# Fitting a nanobody to the acidic face of a DUF1828 protein

A surface that mixes carboxylates with aliphatic and aromatic side chains poses a chemical problem. Burying its charges costs water, which a binder must repay with polar partners while still fitting the nonpolar patches between them. The target here, a DUF1828 domain-containing protein from a Planctomycetaceae bacterium, presents such a surface across several strands and loops.

Target sequence: MAVASNPDQIREQWRARLTDLIGQIQNWANNLGWATRQIDVSVDDSELGRYSLPALLIQEGGIRILVEPVTHSAPGADGVVDLYLMPGYDDIASLYSIEGDWKLHYMFPGTSAVATIRDAESKSLTCDSLREVLDEMKKNAV

Starting nanobody (VHH): QVQLQESGGGLVQAGGSLRLSCAASGSSEFIRSMGWYRQAPGKQREFVAISRIRRKHTAGSVKGRFTISRDNAKNTVYLQMNSLEPEDTAVYYCNVLAGVSKYWGQGTQVTVSA

Computed backbone of the complex, before any changes:
């Protein structure tokens, strides 16, 4: 589809998809008892130029988790968003957009590393799958 | 699968500088972040700096002295460490996120003498 090749259109479509995703995660996290705050992050993309995207801070007590857009295009996916535990940044859940669905990947205890995303276990993003990730990250923060 | 080669550590006097490198190879997935952690004797491993695709973060204790940079064409991350202090003495570990999998390097020793 040649219409979607325009950098302005790609940027706006990506921002719109992120706005929907961030709003949904925010609503679920709030209902799960987490405080949240939407923030803007500035990105500088070689194809799309410099622009602003939504991100989300999820917080309870001293626990801080950042939901951050990663890219609008990756091999096998048309969007990547990470959730990561601060300040270490090494406890990460990843959301890959595949065929209009966000698939959630997280290395729960007992899960082995895999070479490819295709081989990795994933769950559809739901309130319950988000809760499982937030609960595990909360345990890892202690 | 993913192999990490760390280099650039060594012995240096306080006030000196070192540059660490970590090159990643063998990944069938896009490398989404590369970063540095350190562990001093008797202490827990701590975050130093990370370079994600479009953002960087640096620990407050080394901000202004350490700078992370990344060469995406070579899948290599660098840590420029300036104004080194004896408390920076540690084993420095490279960490890489490729796809959804995290990989750790074997570590490189940095020793800062008074």
């Amino acid at each position: 589809m040649a219409v979607a090749s325009n950098p302005d259109q790609i940027r706006e479509q990506w921002r719109a998809r992120l706005t929907d995703l961030i709003g949904q995660i925010q609503n679920w996290a709030n209902n799960l008892g987490w405080a949240t705050r939407q923030i803007d992050v500035s990105v500088d993309d070689s194809e799309l130029g410099r622009y602003s995207l939504p991100a989300l801070l999820i917080q309870e007590g001293g626990i801080r988790i950042l939901v951050e857009p990663v890219t609008h295009s990756a091999p096998g996916a048309d969007g990547v968003v990470d959730l990561y535990l601060m300040p270490g940044y090494d406890d990460i859940a990843s959301l890959y957009s595949i065929e209009g669905d966000w698939k959630l990947h997280y290395m729960f205890p007992g899960t082995s590393a895999v070479a490819t995303i295709r081989d990795a276990e994933s769950k559809s993003l739901t309130c319950d799958s988000l809760r499982e990730v937030l609960d595990e990250m909360k345990k890892n923060a202690v | 699968q993913v192999q990490l080669q760390e280099s650039g550590g060594g012995l240096v006097q306080a006030g000196g500088s070192l540059r660490l490198s970590c090159a990643a190879s063998g990944s069938s997935e896009f490398i989404r972040s590369m970063g540095w952690y350190r562990q001093a004797p008797g202490k827990q491993r701590e975050f130093v700096a990370i370079s994600r695709i479009r953002r960087k973060h640096t620990a407050g204790s080394v901000k202004g002295r350490f700078t992370i940079s990344r060469d995406n064409a070579k899948n290599t991350v660098y840590l420029q460490m300036n104004s080194l202090e004896p408390e920076d003495t540690a084993v420095y570990y490279c960490n890489v996120l490729a796809g959804v999998s995290k990989y750790w390097g074997q570590g490189t020793q940095v020793t800062v003498s008074a």

Residues are numbered sequentially along each chain, not by an antibody scheme. All structures are computed, and every binding effect is a prediction from modelled interfaces rather than a measurement. Each variant is built on and compared with the running best, initially the starting nanobody.

## 1. E29D

E29D leaves predicted binding about the same, and the starting design stays the running best. The binder's Glu29, in CDR1, lies against target Thr116 and Ile117 and hydrogen-bonds to the Ile117 backbone. Aspartate, one methylene shorter, only grazes Ile117 in this model, at little apparent cost.

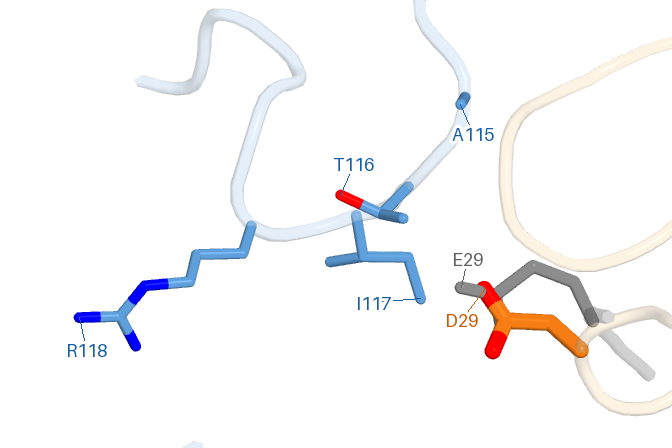
E29D near target Thr116 and Ile117, with the old side chain in gray, the new one in orange and target residues in blue. These views use one predicted model apiece and draw its polar contacts as dashes; the text goes by what most predictions agree on, which may be fewer bonds.

## 2. R32Y/V100Q

R32Y/V100Q is predicted to bind far more weakly and is dropped. In CDR1, Arg32 forms a salt bridge with target Asp82 and hydrogen bonds with Ser94 and Tyr96, while Val100 in CDR3 touches target His105. The variant has no reliable modelled pose. Leaving Asp82 without its cation is a plausible cause, but the two substitutions cannot be separated.

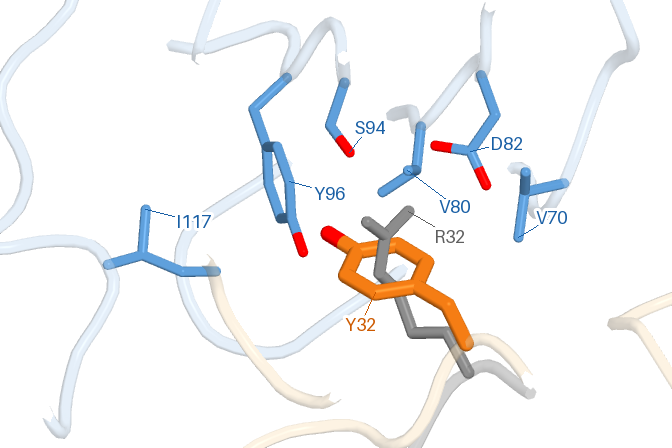
R32Y laid onto the earlier design's pose, with target Asp82, Ser94 and Tyr96.

## 3. K102N

With K102N, predicted affinity falls sharply, so the lysine stays. This CDR3 residue rests on target Asp90 and hydrogen-bonds to its backbone. The asparagine variant cannot be placed on the target with confidence. A short, neutral amide probably lacks the reach and charge that suit this acidic loop.

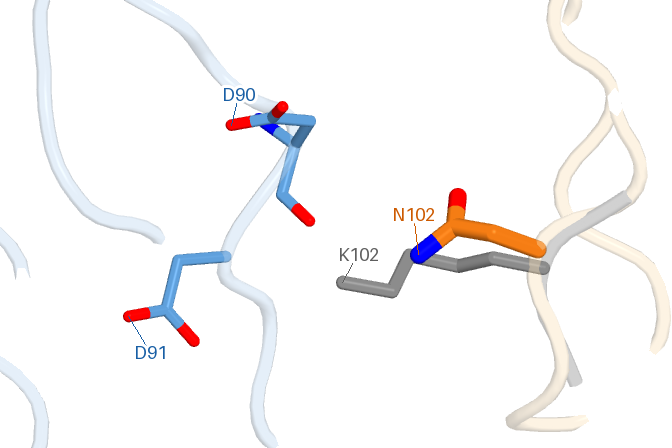
K102N laid onto the earlier design's pose, beside target Asp90 and Asp91.

## 4. F30M

F30M is predicted to improve binding and becomes the running best. Phe30 in CDR1 sits against target Pro75, whereas methionine only brushes Thr71 and Ala74. Elsewhere, the binder's framework Arg45 gains a salt bridge to target Asp90. Methionine's own light contacts hardly explain the gain, though a flexible chain may let the nanobody settle more easily than a rigid ring does.

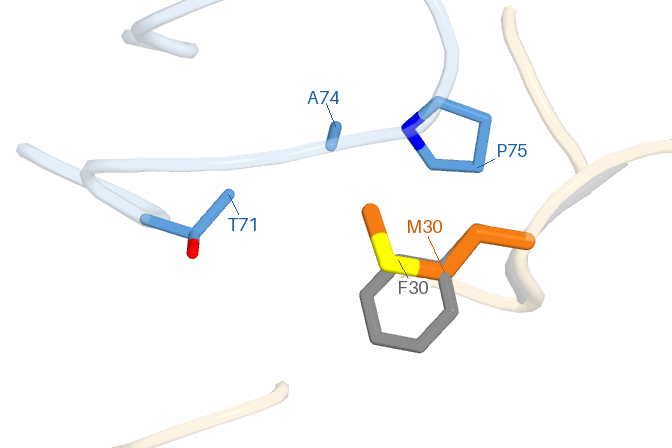
F30M beside target Thr71, Ala74 and Pro75.

## 5. E29D/H57L

Predicted binding is much weaker for E29D/H57L, which is discarded. Glu29 had contacted target Thr116 and Ile117, and His57 in CDR2 had leaned on target Tyr89; no dependable pose emerges for the variant. Since E29D alone was tolerated in the starting design, suspicion falls on the branched, nonpolar leucine or on the combination.

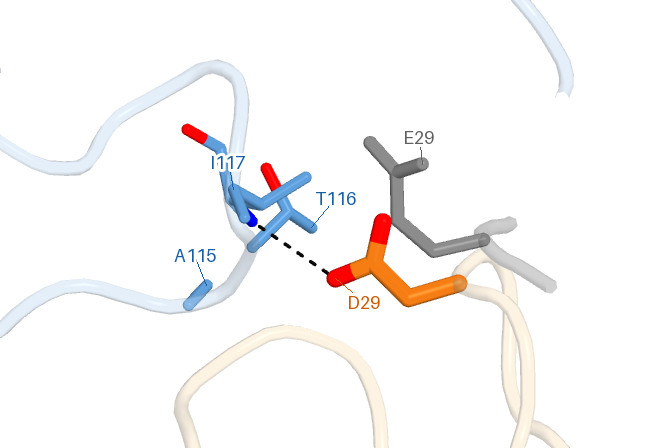
E29D with target Ala115, Thr116 and Ile117.

## 6. R52S

R52S makes little difference to predicted affinity and is not kept. Arg52 in CDR2 forms salt bridges with target Glu68 and Asp82 and lies against Tyr84. Serine retains only the Tyr84 contact, while the binder's Arg54 gains a hydrogen bond to the target's Pro69 backbone. The lost bridges may be worth little more than their cost in desolvation, or the small adjustments elsewhere may compensate.

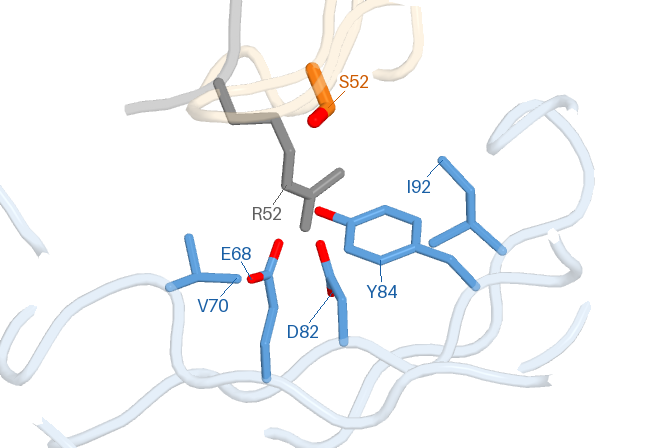
R52S among target Glu68, Asp82 and Tyr84.

## 7. R54L

R54L is predicted to bind more tightly and takes over as the running best. Arg54 in CDR2 touches target Val43 and pairs with Asp45. Leucine gives up that salt bridge but nestles among Val43, Asp45, Pro69 and Val70, and its backbone hydrogen-bonds to that of target Asp44. The site appears to reward a well-fitted nonpolar group and main-chain pairing more than an ion pair.

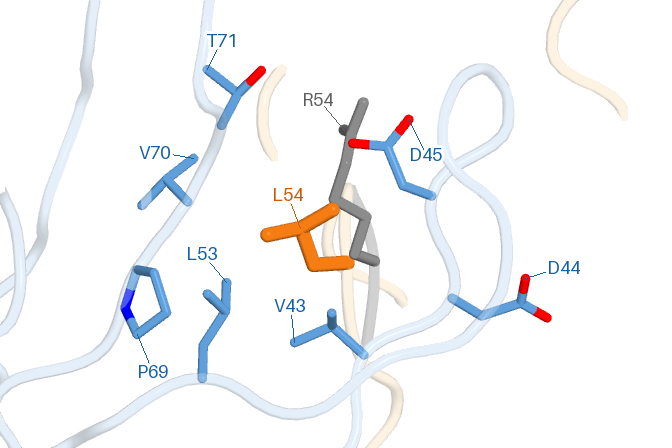
R54L with target Val43, Asp44, Asp45, Pro69 and Val70.

## 8. S33V/L54G

S33V/L54G is predicted to bind worse, and neither substitution is carried forward. Ser33 in CDR1 touches target Tyr89, while valine there barely reaches Asp82 and Tyr84. Glycine at 54 loses leucine's packing and the backbone bond to target Asp44, merely skimming that strand. An emptied site and a floppier loop are likely costs, although Val33 may share the blame.

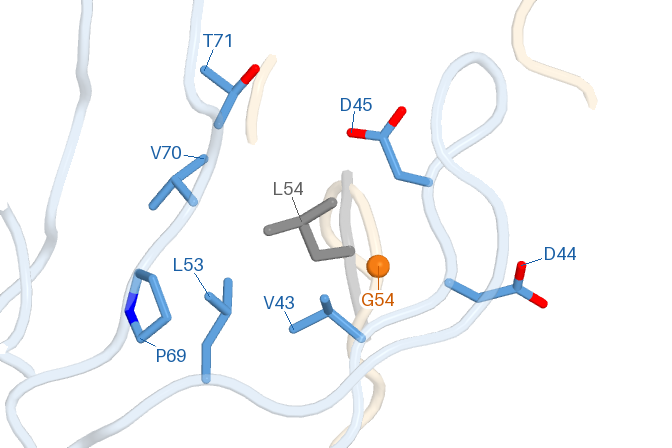
L54G with target Val43, Asp44, Pro69 and Val70.

## 9. R32K

Predicted affinity rises with R32K, making it the running best. Lysine keeps arginine's salt bridge to target Asp82 and hydrogen bond to Ser94, and adds contact with Val70. The binder's Leu97 also comes to rest on target Ile92. The slimmer cation seems to satisfy the same polar partners while fitting better beside their nonpolar neighbors.

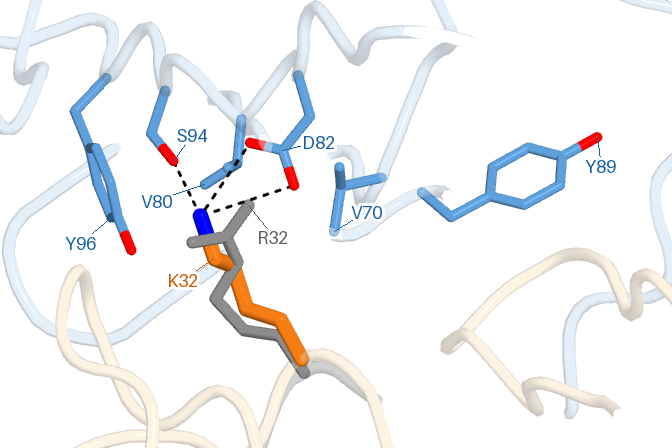
R32K among target Val70, Asp82 and Ser94.

## 10. Y103R

Predicted binding is essentially unchanged by Y103R, so the tyrosine remains. Tyr103 in CDR3 barely meets target Ala115, and arginine finds no lasting partner. Hydrogen bonds from binder Arg55 and Ser101 to the target backbone disappear without an evident penalty. The position seems too peripheral for an added charge to help.

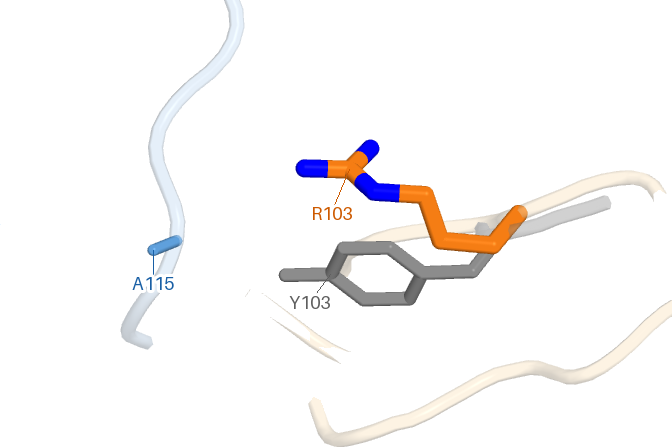
Y103R near target Ala115.

## 11. R52K/K102R

R52K/K102R is predicted to bind better, and both substitutions enter the running best. Lys52 keeps the salt bridge to target Glu68 and the contact with Tyr84, gives up Asp82, and both touches and hydrogen-bonds to Tyr89. At 102, lysine's salt bridge and backbone bond to target Asp90 give way to an arginine that bonds to the Tyr89 backbone and lies on Ile92. The binder's framework Tyr37 also gains a bond to the Tyr89 backbone. A closer grip around this target residue may explain the gain, but neither substitution can be credited alone.

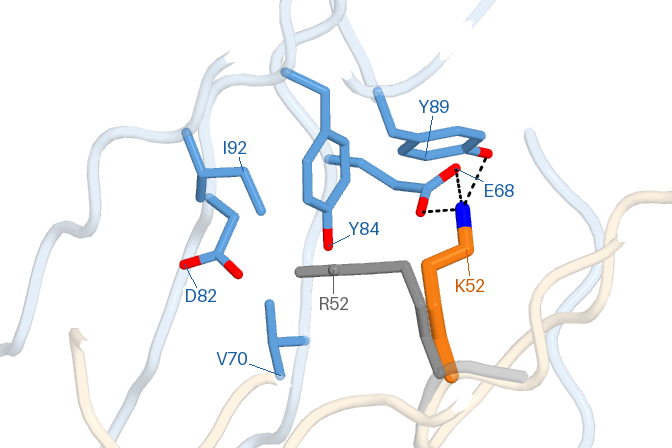
R52K with target Glu68, Asp82, Tyr84 and Tyr89.

## 12. K32S

K32S is predicted to impair binding severely and is rejected. Serine loses lysine's salt bridge to target Asp82 and hydrogen bond to Ser94, keeping only a faint touch on Val70. The binder's Leu97 also leaves target Ile92. With Lys52 no longer pairing with Asp82, that carboxylate probably depends on a long cation at position 32.

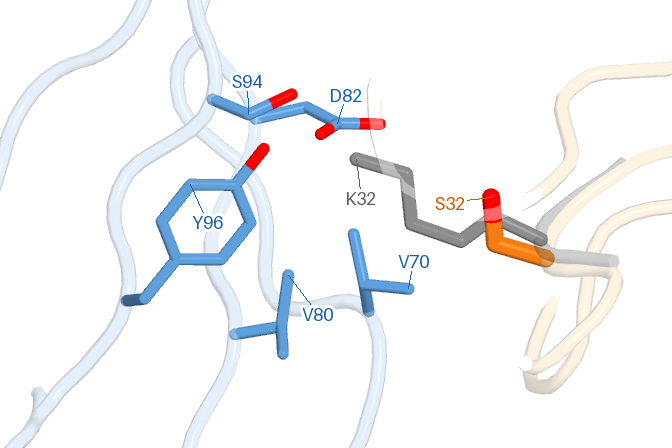
K32S with target Val70, Asp82 and Ser94.

## 13. E29K

Predicted affinity falls with E29K, and glutamate is retained. Lysine makes no persistent target contact, forfeiting the packing on Thr116 and Ile117 and the bond to the Ile117 backbone. In CDR3, Gly99 and Ser101 lose their hydrogen bonds to target Tyr96 and Val114. A carboxylate can accept a bond from a backbone NH where lysine cannot, and the target's nearby Arg118 may also disfavor a cation.

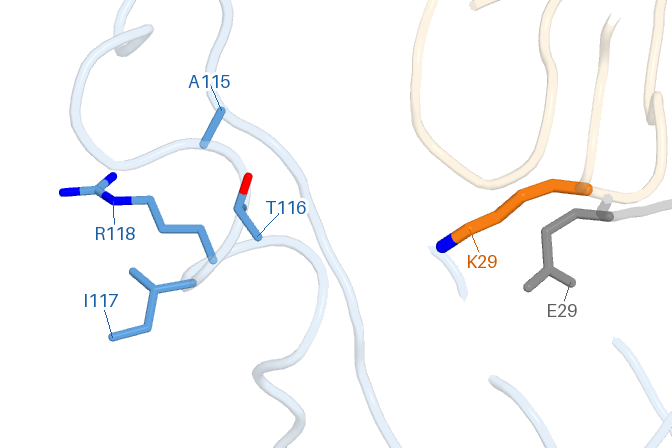
E29K beside target Thr116, Ile117 and Arg118.

## 14. E29D/H57A

E29D/H57A is predicted to bind about as well as the running best, which stays in place. This time Asp29 reproduces glutamate's contacts with target Thr116 and Ile117, including the backbone bond. Ala57 loses histidine's hydrogen bond and most of its contact with target Tyr89. Histidine thus looks dispensable here, which suggests that the trouble with E29D/H57L lay in accommodating leucine, although the backgrounds differ.

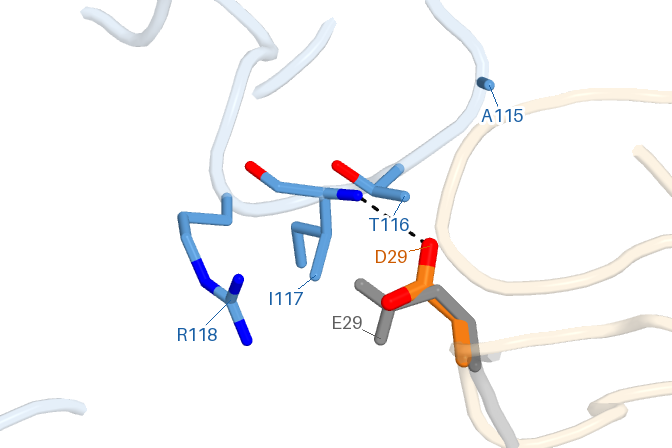
E29D with target Ala115, Thr116, Ile117 and Arg118.

## 15. L54I

The L54I variant is predicted to bind much more weakly, so leucine stays. Isoleucine preserves the contacts with target Val43, Asp45 and Val70 and the backbone bond to Asp44, and even adds packing on Asp44 and Pro69. These contacts do not explain the loss. Branching at the beta carbon might strain the CDR2 loop or worsen the fit.

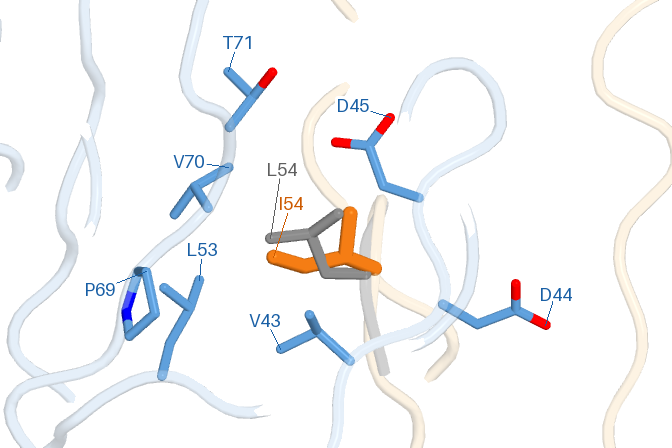
L54I among target Val43, Asp44, Asp45, Pro69 and Val70.

## 16. I50T

I50T is predicted to impair binding greatly and is not adopted. Ile50 in CDR2 rests against target Tyr89, whereas the smaller, polar threonine holds no steady contact. The binder's Lys52 also shifts its hydrogen bond from Tyr89 to Tyr84. Isoleucine probably provides a nonpolar seat for the Tyr89 ring that helps align the neighboring polar contacts.

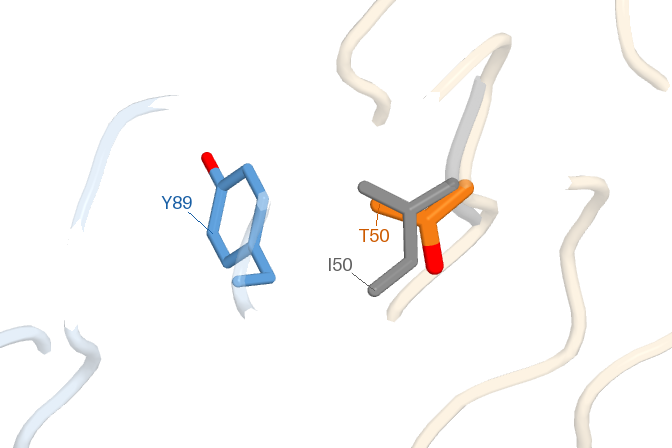
I50T beside target Tyr89.

## What this target wants from a binder

The best design overall comes from variant 11 and carries F30M/R32K/R52K/R54L/K102R. It is predicted to bind far more tightly than the starting nanobody, with a confidently modelled interface.

Final nanobody: QVQLQESGGGLVQAGGSLRLSCAASGSSEMIKSMGWYRQAPGKQREFVAISKILRKHTAGSVKGRFTISRDNAKNTVYLQMNSLEPEDTAVYYCNVLAGVSRYWGQGTQVTVSA

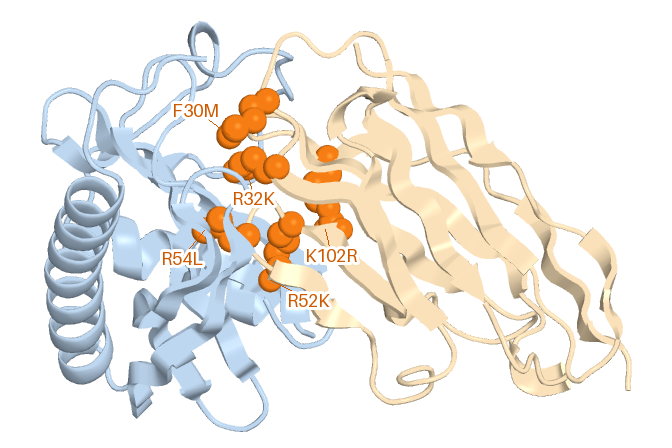
The whole final complex, with the target in pale blue, the binder in pale orange and the side chains that differ from the start as orange spheres.

The predictions favor positive charge in specific places. Binder position 32 needs a long cation for target Asp82, with lysine preferred to arginine. Position 102 suits lysine or arginine, either of which can reach the backbone of the target's Tyr89–Asp90 loop. Lys52 and Arg55 pair with target Glu68, although position 52 tolerated serine in an earlier background.

Nonpolar fit matters as well. Leucine is favored at binder position 54, against target Val43 and Val70, with its backbone paired to Asp44. Ile50 supports target Tyr89, helped by framework Tyr37 and Phe47, and methionine is preferred to phenylalanine at 30. Position 29 favors an acidic side chain near the target's Ile117 backbone, while 103 appears to contribute little.

The predictions argue against short, neutral residues at 32 or 102, lysine at 29, threonine at 50 and isoleucine at 54. Tyrosine at 32, glycine at 54 and leucine at 57 are also suspect, though each appeared only alongside another substitution. Despite the acidic surface, the modelled gains come with well-placed charges and well-shaped side chains, and adding salt bridges is no guarantee of improvement.